# A nanobody interface around an arginine of the Deinococcus nuclease inhibitor

An arginine at the start of a helix marks this site on the nuclease inhibitor from Deinococcus, with a tryptophan and several acidic residues nearby.

Target sequence: MTPPPPIGIQPAPDDLARFAEAAGVTPLTLDLTRVDGRAELMSALARDLRLPAYFGRNWDALYDLLTDPDATPPAALHLLGWPDFQARHPQLAQALHDTLTDAQTSNAETGRALWVLA

Starting nanobody (VHH) sequence: EVQLVESGGRLVRTGGSLRLSCAASGDIFSIIYMGWFRQAPGKEREVVAEIDWSSGSTWHADFVKGRFTISRDNAKNTVYLQMNSLKPEDTAVYYCAALTSKNKKGDYNHWGQGTQVTVSS

Here is the predicted structure of the unmutated complex.
Amino acid sequence: MTPPPPIGIQPAPDDLARFAEAAGVTPLTLDLTRVDGRAELMSALARDLRLPAYFGRNWDALYDLLTDPDATPPAALHLLGWPDFQARHPQLAQALHDTLTDAQTSNAETGRALWVLA
Amino acid sequence: EVQLVESGGRLVRTGGSLRLSCAASGDIFSIIYMGWFRQAPGKEREVVAEIDWSSGSTWHADFVKGRFTISRDNAKNTVYLQMNSLKPEDTAVYYCAALTSKNKKGDYNHWGQGTQVTVSS
């Protein structure tokens, strides 16, 4: 039995696909390197996490989808460019971090893995 | 506390234009983002356009791209939605909204009363 993911952001592995295969989860990369605002962040989330077309583009909607097994798979989510994004947009970074960690906590209660890697 | 007052909604013909205004007052220095949302009868409220208050960067939903433009007047603490090439499917109550630094969750937390836009054929 694979240990549950730690809550919070963990160091990204050198090979995300290999890590995800070993953990039995879907590898996803959220590309934050070109994100420069809330609207762009919501668009990047929709695209890179392959969220359904009905995604409401708010944090509660993101949480609901990340904790819904019919909407999203168990995943290893790599936050590409996280330190620079955090410096450029600290309030957005905090909201994203809090939403992801809340989703991790809820998924752990139902045996669903969500790794957050940066 | 931030108070938002929309104005400008009315009946217009298909293909027409309309400019909505939203005046912000109160704790305006806490505002991070302003946006326009709309809700048609029996539908969920949806984001139309957003503006980053500090940078002035804007975003528009695909269904209004090229037709609607959000802008602001910093001296009046007012955001606008210029609506061109209006279609009957644009008929909705339009809401102005603000996201302030005091919102722990980071979602829009102040809303105006709404202004009705009706587009006739």
């Amino acid at each position: 039995m694979t240990p549950p993911p730690p809550i919070g952001i963990q160091p990204a592995p050198d090979d995300l696909a290999r890590f995800a295969e070993a953990a039995g989860v879907t590898p996803l990369t959220l590309d934050l390197t070109r994100v420069d605002g809330r609207a762009e962040l919501m668009s990047a989330l929709a695209r890179d996490l392959r969220l359904p077309a009905y995604f409401g583009r708010n944090w509660d909607a993101l949480y609901d989808l990340l904790t819904d097994p019919d909407a999203t798979p168990p995943a290893a989510l790599h936050l590409l460019g996280w330190p620079d994004f955090q410096a450029r947009h600290p309030q957005l970074a905090q909201a994203l971090h809090d939403t992801l960690t809340d989703a991790q906590t809820s998924n752990a209660e139902t045996g669903r893995a969500l790794w957050v890697l940066a | 506390e931030v108070q938002l007052v929309e104005s400008g909604g009315r009946l217009v013909r298909t293909g027409g234009s309309l400019r909505l205004s939203c005046a912000a007052s109160g704790d305006i220095f806490s505002i991070i983002y302003m946006g326009w949302f709309r809700q048609a009868p029996g539908k969920e409220r949806e984001v139309v356009a957003e503006i980053d208050w500090s940078s002035g960067s804007t975003w528009h939903a695909d269904f209004v791209k090229g037709r609607f433009t959000i802008s602001r007047d910093n001296a009046k603490n007012t955001v606008y939605l210029q609506m061109n090439s209006l279609k009957p499917e644009d008929t909705a109550v339009y809401y102005c909204a603000a996201l302030t630094s005091k919102n722990k969750k980071g979602d829009y937390n102040h809303w105006g009363q709404g202004t009705q836009v009706t587009v006739s054929s």

All structures and effects described here come from computation, not from experiment. Numbering runs sequentially along each chain and follows no antibody scheme. Residues belong to the binder unless marked as the target's.

Initially, target Arg38 forms salt bridges with Glu50 and Asp107 and lies against Tyr33, Leu99 and Tyr108. Each trial modifies the current lead, the best design so far, and is compared with it.

## CDR contacts around target Arg38 and Trp59

The first trial puts leucine in place of binder Trp59 (CDR2), with histidine in place of Lys105 and leucine in place of Gly106 (CDR3), and is expected to hurt. Originally the tryptophan rests on target Ala39 and Arg57, the lysine pairs with target Asp60, and the glycine backbone hydrogen-bonds to target Trp59. The variant cannot be placed reliably, so which contacts survive is unknown.

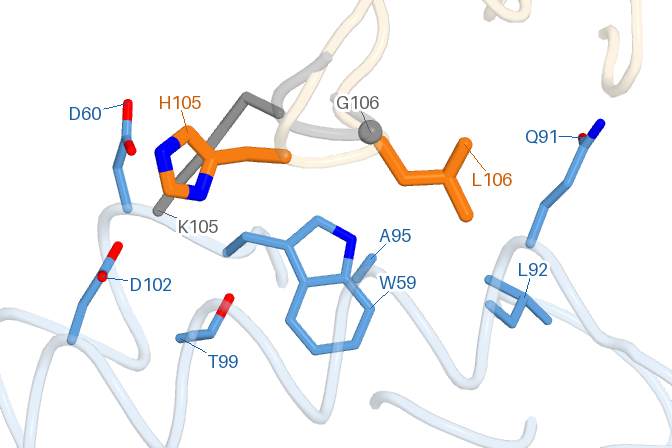
Histidine in place of Lys105 and leucine in place of Gly106 near target Trp59 and Asp60, with old side chains gray, new ones orange and target residues blue. These views use one predicted model apiece and draw its polar contacts as dashes; the text goes by what most predictions agree on, which may be fewer bonds.

Phenylalanine in place of Tyr33, in CDR1, is predicted to be harmful. Tyrosine hydrogen-bonds to the backbone of target Arg38. Phenylalanine keeps the ring but lacks the hydroxyl, and a purely nonpolar group may suit this spot poorly, although the variant's position is uncertain.

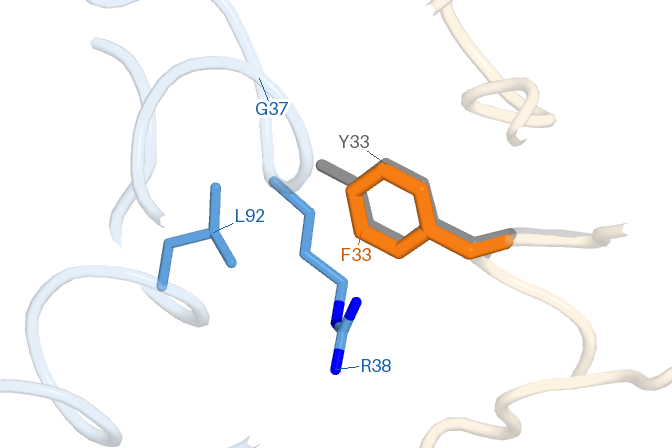
Phenylalanine in place of Tyr33, beside target Gly37, Arg38 and Leu92.

Methionine in place of Tyr33, with aspartate in place of Leu99 and leucine in place of Asp107 in CDR3, is expected to hurt. All three original residues touch target Arg38, so much of its surroundings alters at once, and no convincing complex emerges.

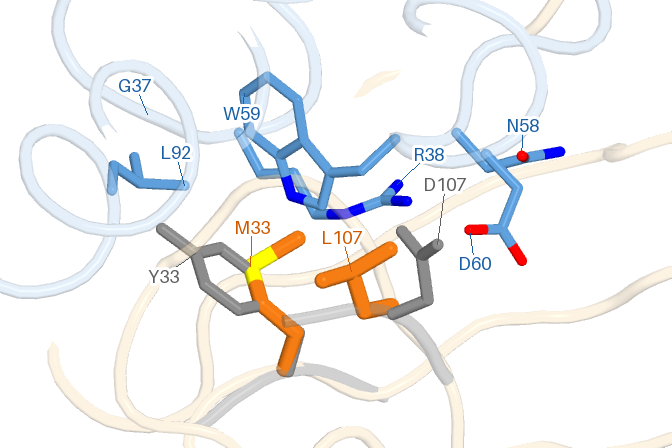
Leucine in place of Asp107 and methionine in place of Tyr33, overlaid on the earlier pose near target Arg38 and Trp59.

Alone, alanine in place of Asp107 is predicted to be harmful. The aspartate pairs with target Arg38, lies against target Asn58 and Trp59, and hydrogen-bonds to the latter's backbone. A methyl group can make neither polar interaction, which probably explains why the variant finds no dependable fit.

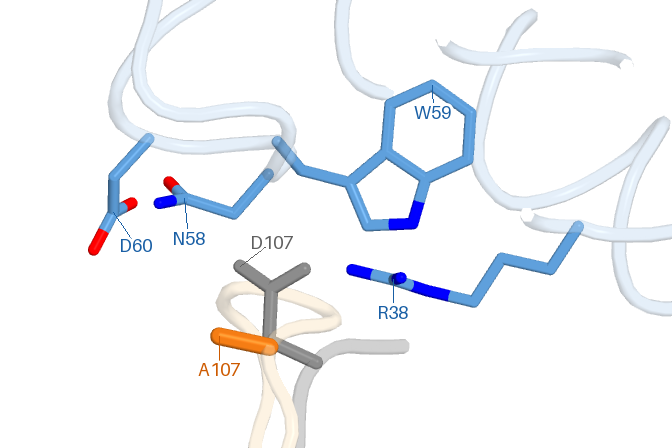
Alanine in place of Asp107, among target Arg38, Asn58, Trp59 and Asp60.

The next trial combines tyrosine in place of Glu50 (CDR2), valine in place of Lys105 and histidine in place of Gly106, and is expected to hurt. It removes the charges that pair with target Arg38 and Asp60. With the resulting geometry unresolved, no single change can be blamed.

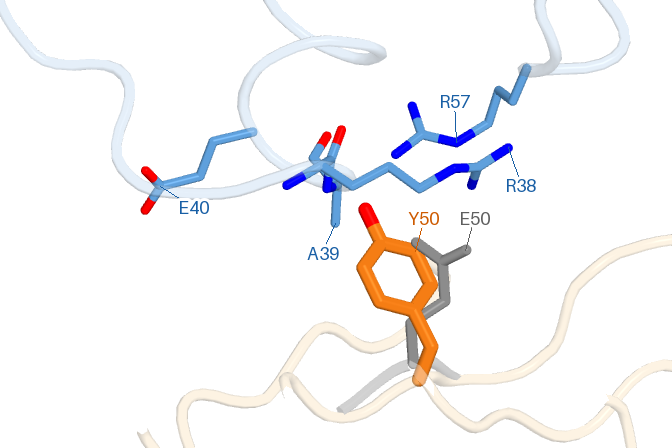
Tyrosine in place of Glu50, overlaid on the earlier pose near target Arg38 and Arg57.

Aspartate in place of Tyr33 is predicted to be helpful, and this variant becomes the current lead. Position 33 still touches target Arg38 but gives up its hydrogen bond, while the Gly106 backbone gains one to that arginine. Packing is lost between Leu99 and the arginine, and between binder Trp59 and target Ala39. A short acidic side chain plausibly complements the nearby positive charge, though it forms no modelled salt bridge.

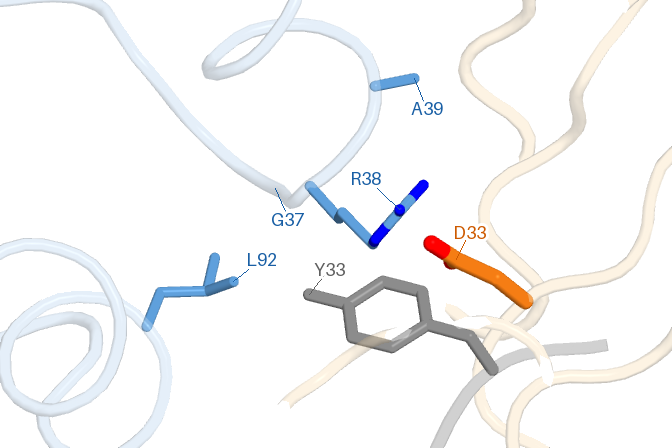
Aspartate in place of Tyr33, beside target Gly37, Arg38 and Ala39.

## The surface spanning target Arg38 and Arg57

Phenylalanine in place of Glu50, tyrosine in place of Ser57 (CDR2) and tyrosine in place of Asp107 are together expected to hurt badly. In the current lead, Glu50 pairs with target Arg38 and Arg57, while Ser57 only grazes target Glu40. Both salt-bridge partners of target Arg38 become uncharged rings, a likely reason that no credible arrangement appears.

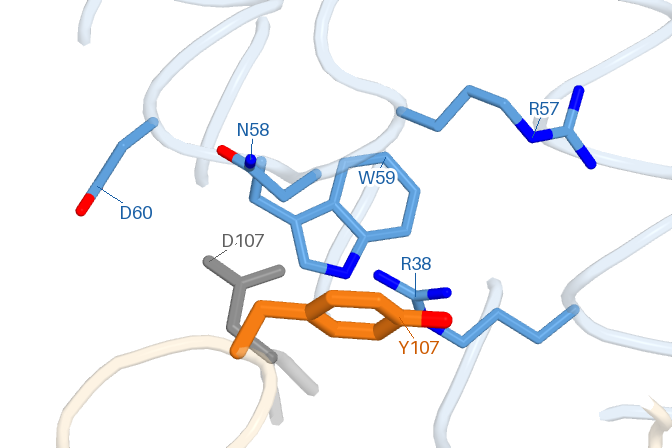
Tyrosine in place of Asp107, overlaid on the earlier pose near target Arg38, Asn58 and Trp59.

Considerable harm is predicted for tyrosine in place of Glu50, glycine in place of Ser55 (CDR2) and valine in place of Lys105. Ser55 scarcely reaches target Asp36, and Lys105 now bonds to target Trp59 through its backbone. Losing the glutamate's two salt bridges therefore seems the likeliest cause, but the model is too uncertain to confirm it.

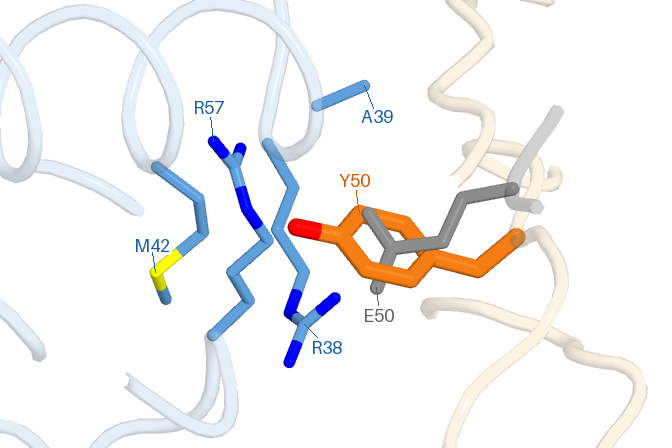
Tyrosine in place of Glu50, near target Arg38, Met42 and Arg57.

Tyrosine in place of Asp33, leucine in place of Trp53 (CDR2) and phenylalanine in place of Lys105 are predicted to be very harmful. Trp53 has no lasting target contact to lose. Undoing the earlier gain beside target Arg38 may contribute, but without a trustworthy structure the other changes remain suspects.

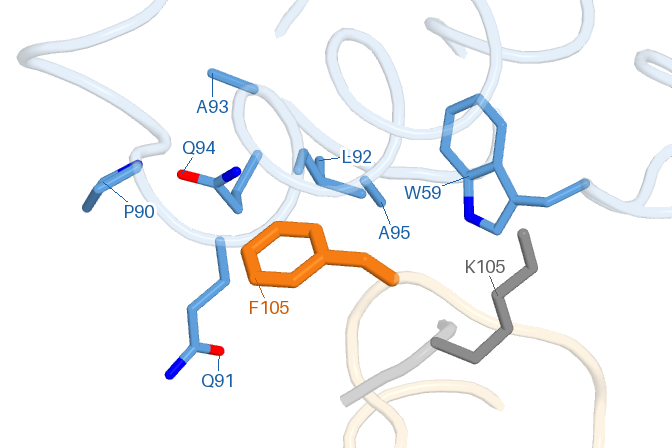
Phenylalanine in place of Lys105, overlaid on the earlier pose near target Trp59, Gln91 and Ala95.

Within CDR3, lysine in place of Leu99, tyrosine in place of Gly106 and phenylalanine in place of Tyr108 are expected to hurt greatly. All three positions border target Arg38, and the glycine backbone bonds to both it and target Trp59. The variant's placement is unclear, but lysine could repel the arginine and tyrosine could crowd the loop.

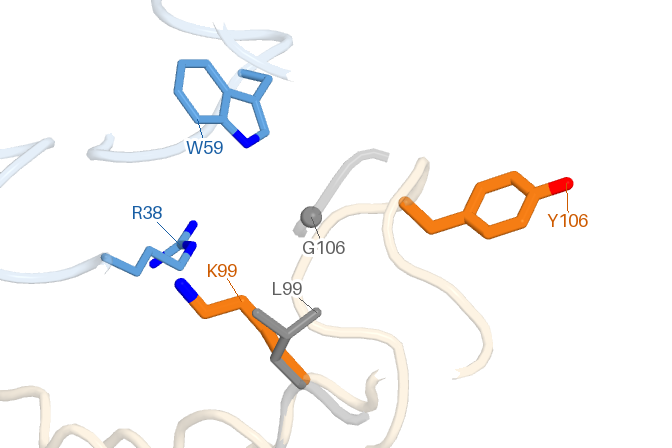
Tyrosine in place of Gly106 and lysine in place of Leu99, overlaid on the earlier pose near target Arg38 and Trp59.

A trial with glutamate in place of Asp33, asparagine in place of binder Trp59 and tryptophan in place of Tyr108 is predicted to be severely harmful. It enlarges two neighbours of target Arg38, removes the ring lying on target Arg57, and yields no reliable complex. Keeping an acid at position 33 is apparently not enough.

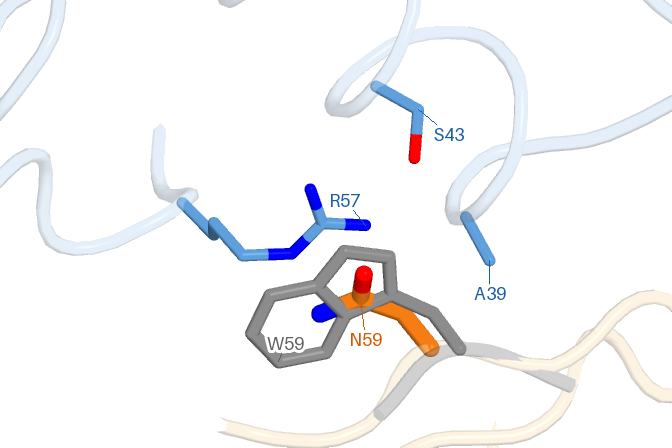
Asparagine in place of binder Trp59, near target Ala39, Ser43 and Arg57.

## The rim at target Gln91 and Glu40

Proline in place of Lys104, in CDR3, is predicted to be harmless but brings no gain, so the current lead stays. The lysine only brushes target Gln91 and proline makes no persistent contact, so little seems to be at stake.

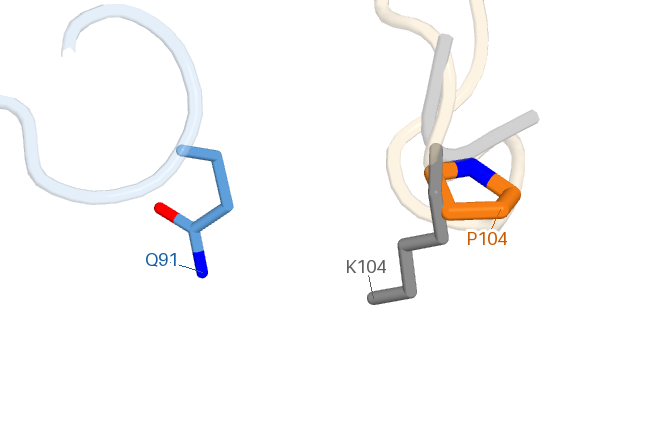
Proline in place of Lys104, near target Gln91.

Arginine in place of Ser57 is expected to make little difference and is not kept. A glancing contact with target Glu40 becomes packing and a salt bridge. The cost of desolvating and ordering a flexible side chain may cancel that attraction.

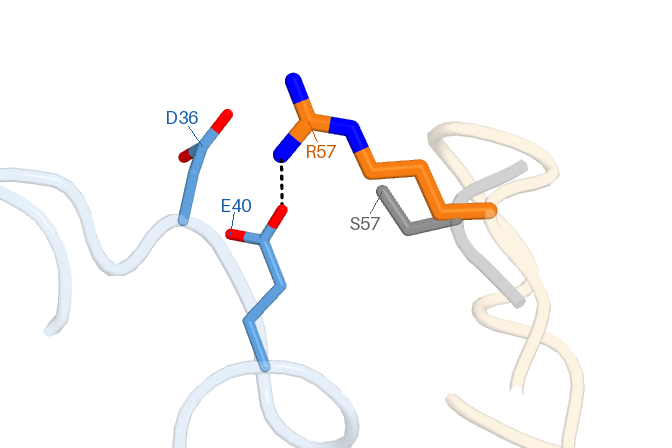
Arginine in place of Ser57, near target Asp36 and Glu40.

Glutamine in place of Ile32 (CDR1), isoleucine in place of Trp53 and proline in place of Lys104 are expected to help, and all three enter the current lead. Where Ile32 had no stable contact, the glutamine hydrogen-bonds to target Gln91, and Leu99 again lies against target Arg38. Neither Ile53 nor Pro104 holds the target steadily. The new bond is an appealing explanation, but no trial isolates it.

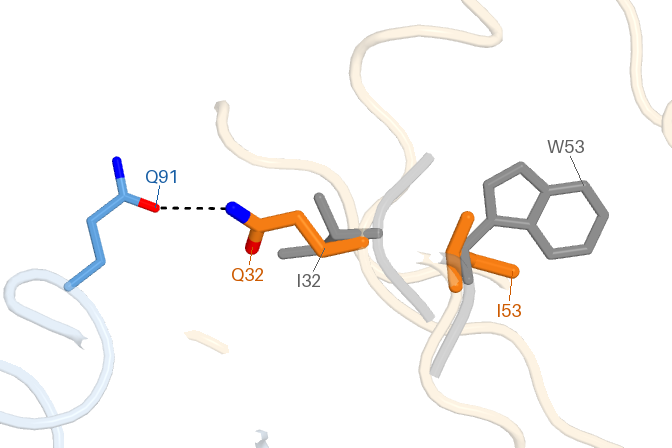
Glutamine in place of Ile32 and isoleucine in place of Trp53, with target Gln91.

## Target Asp36 to Arg38 and the binder's outer loop positions

Histidine in place of Asp52, in CDR2, is predicted to be very harmful. The aspartate hydrogen-bonds to the backbone of target Arg38; histidine instead bonds to that of target Asp36 and rests on target Asp36 and Gly37. The Ser101 backbone gains a bond to target Gln91, but Asp107 loses its packing on target Asn58 and its bond to target Trp59. Those losses appear to outweigh both the new contacts and the escape of Asp107 from the like charge of target Asp60.

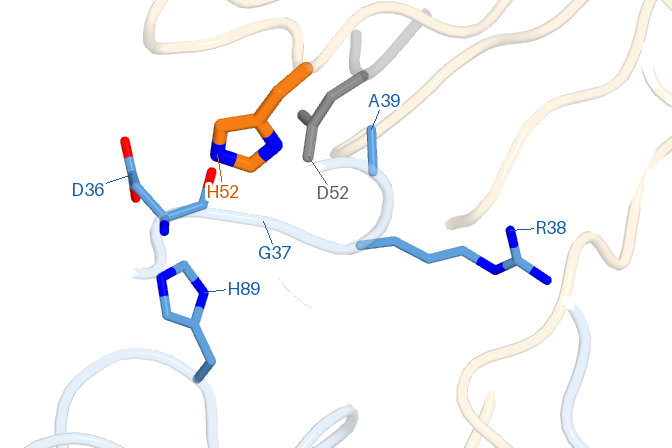
Histidine in place of Asp52, beside target Asp36, Gly37 and Arg38.

No appreciable effect is expected from leucine in place of Lys102, in CDR3. Neither side chain consistently reaches the target, and the change is left behind.

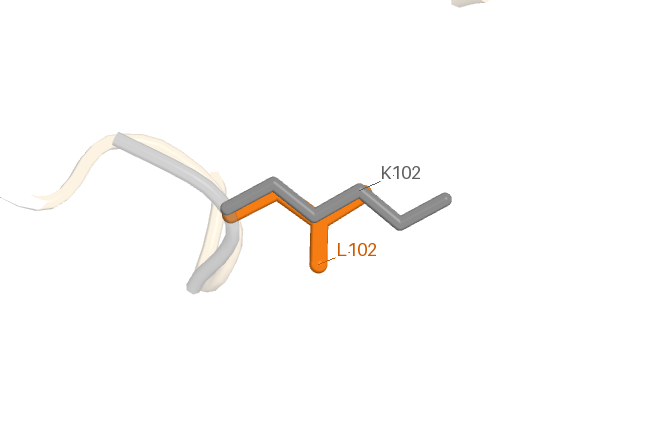
Leucine in place of Lys102, with no target residue close enough to draw.

Arginine in place of Asp52, arginine in place of Ser55 and phenylalanine in place of Asp107 are expected to hurt severely. Two acids that engage target Arg38 disappear and two positive charges arrive. Repulsion is plausible, although the modelling settles on no clear orientation.

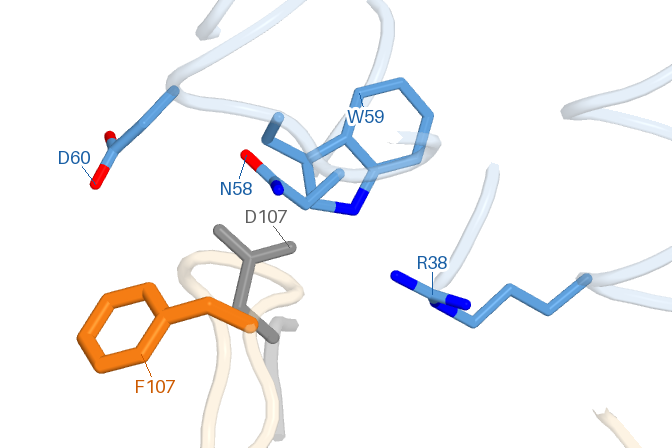
Phenylalanine in place of Asp107, overlaid on the earlier pose near target Arg38, Trp59 and Asp60.

In CDR1, serine in place of Phe29 is predicted to be neutral and is not adopted. The position lacks a sustained target contact with either residue.

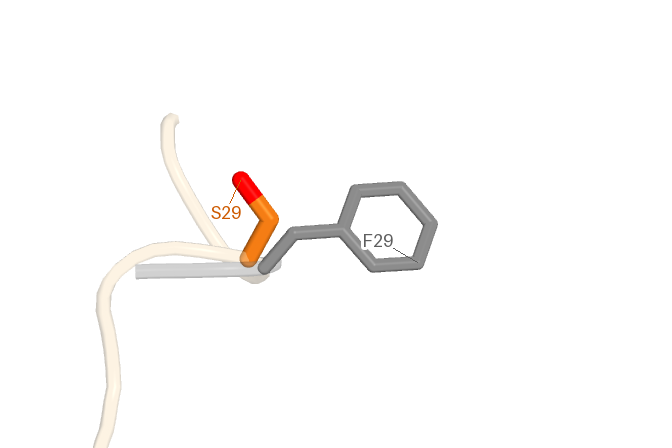
Serine in place of Phe29, with no target residue close enough to draw.

Serine in place of Asn103, in CDR3, is expected to help and joins the current lead. Neither residue steadily touches the target, so the contacts do not explain the gain.

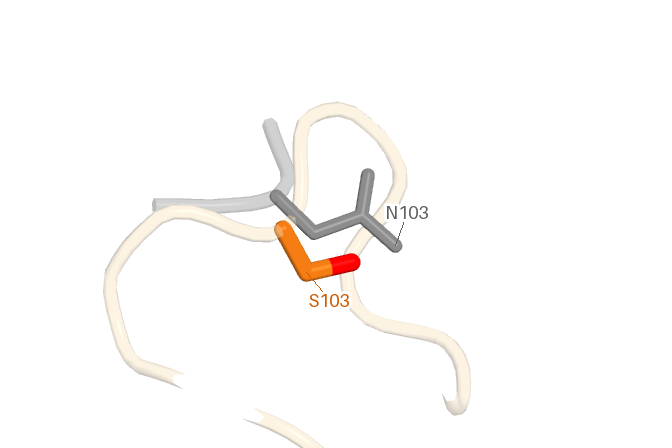
Serine in place of Asn103, with no target residue close enough to draw.

## The whole interface

The best design carries Gln32, Asp33, Ile53, Ser103 and Pro104. It is predicted to be far better than the start, and its interface is modelled with confidence.

Final sequence: EVQLVESGGRLVRTGGSLRLSCAASGDIFSIQDMGWFRQAPGKEREVVAEIDISSGSTWHADFVKGRFTISRDNAKNTVYLQMNSLKPEDTAVYYCAALTSKSPKGDYNHWGQGTQVTVSS

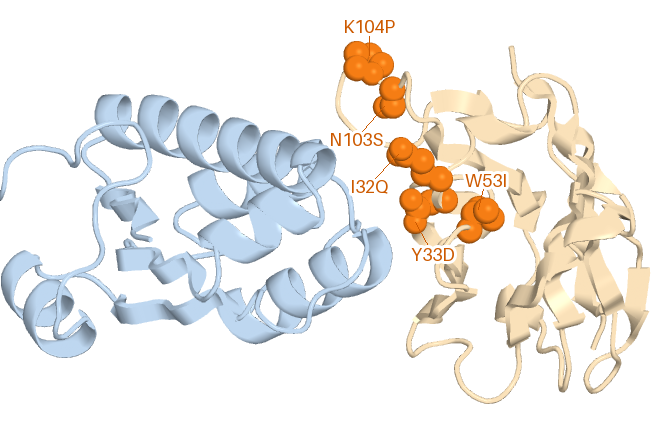
The final complex, with the target pale blue, the binder pale orange and side chains that differ from the start as orange spheres.

The predictions favor an acidic surround for target Arg38: Glu50 and Asp107 for salt bridges, Asp52 for a hydrogen bond to its backbone, and a short aspartate at position 33, with Leu99 and Tyr108 supplying packing. Gly106 lends its backbone to target Arg38 and Trp59. Target Arg57 is met by the charge of Glu50 and the nonpolar surfaces of binder Trp59 and framework Val47, while an amide at position 32 may suit target Gln91.

They disfavor removing the carboxylate at position 52 or 107, as well as every tested combination that puts a ring at position 50 or bulk at position 106. Outer positions are more tolerant, but an extra contact need not improve predicted binding, especially if it disturbs those around target Arg38 and Trp59.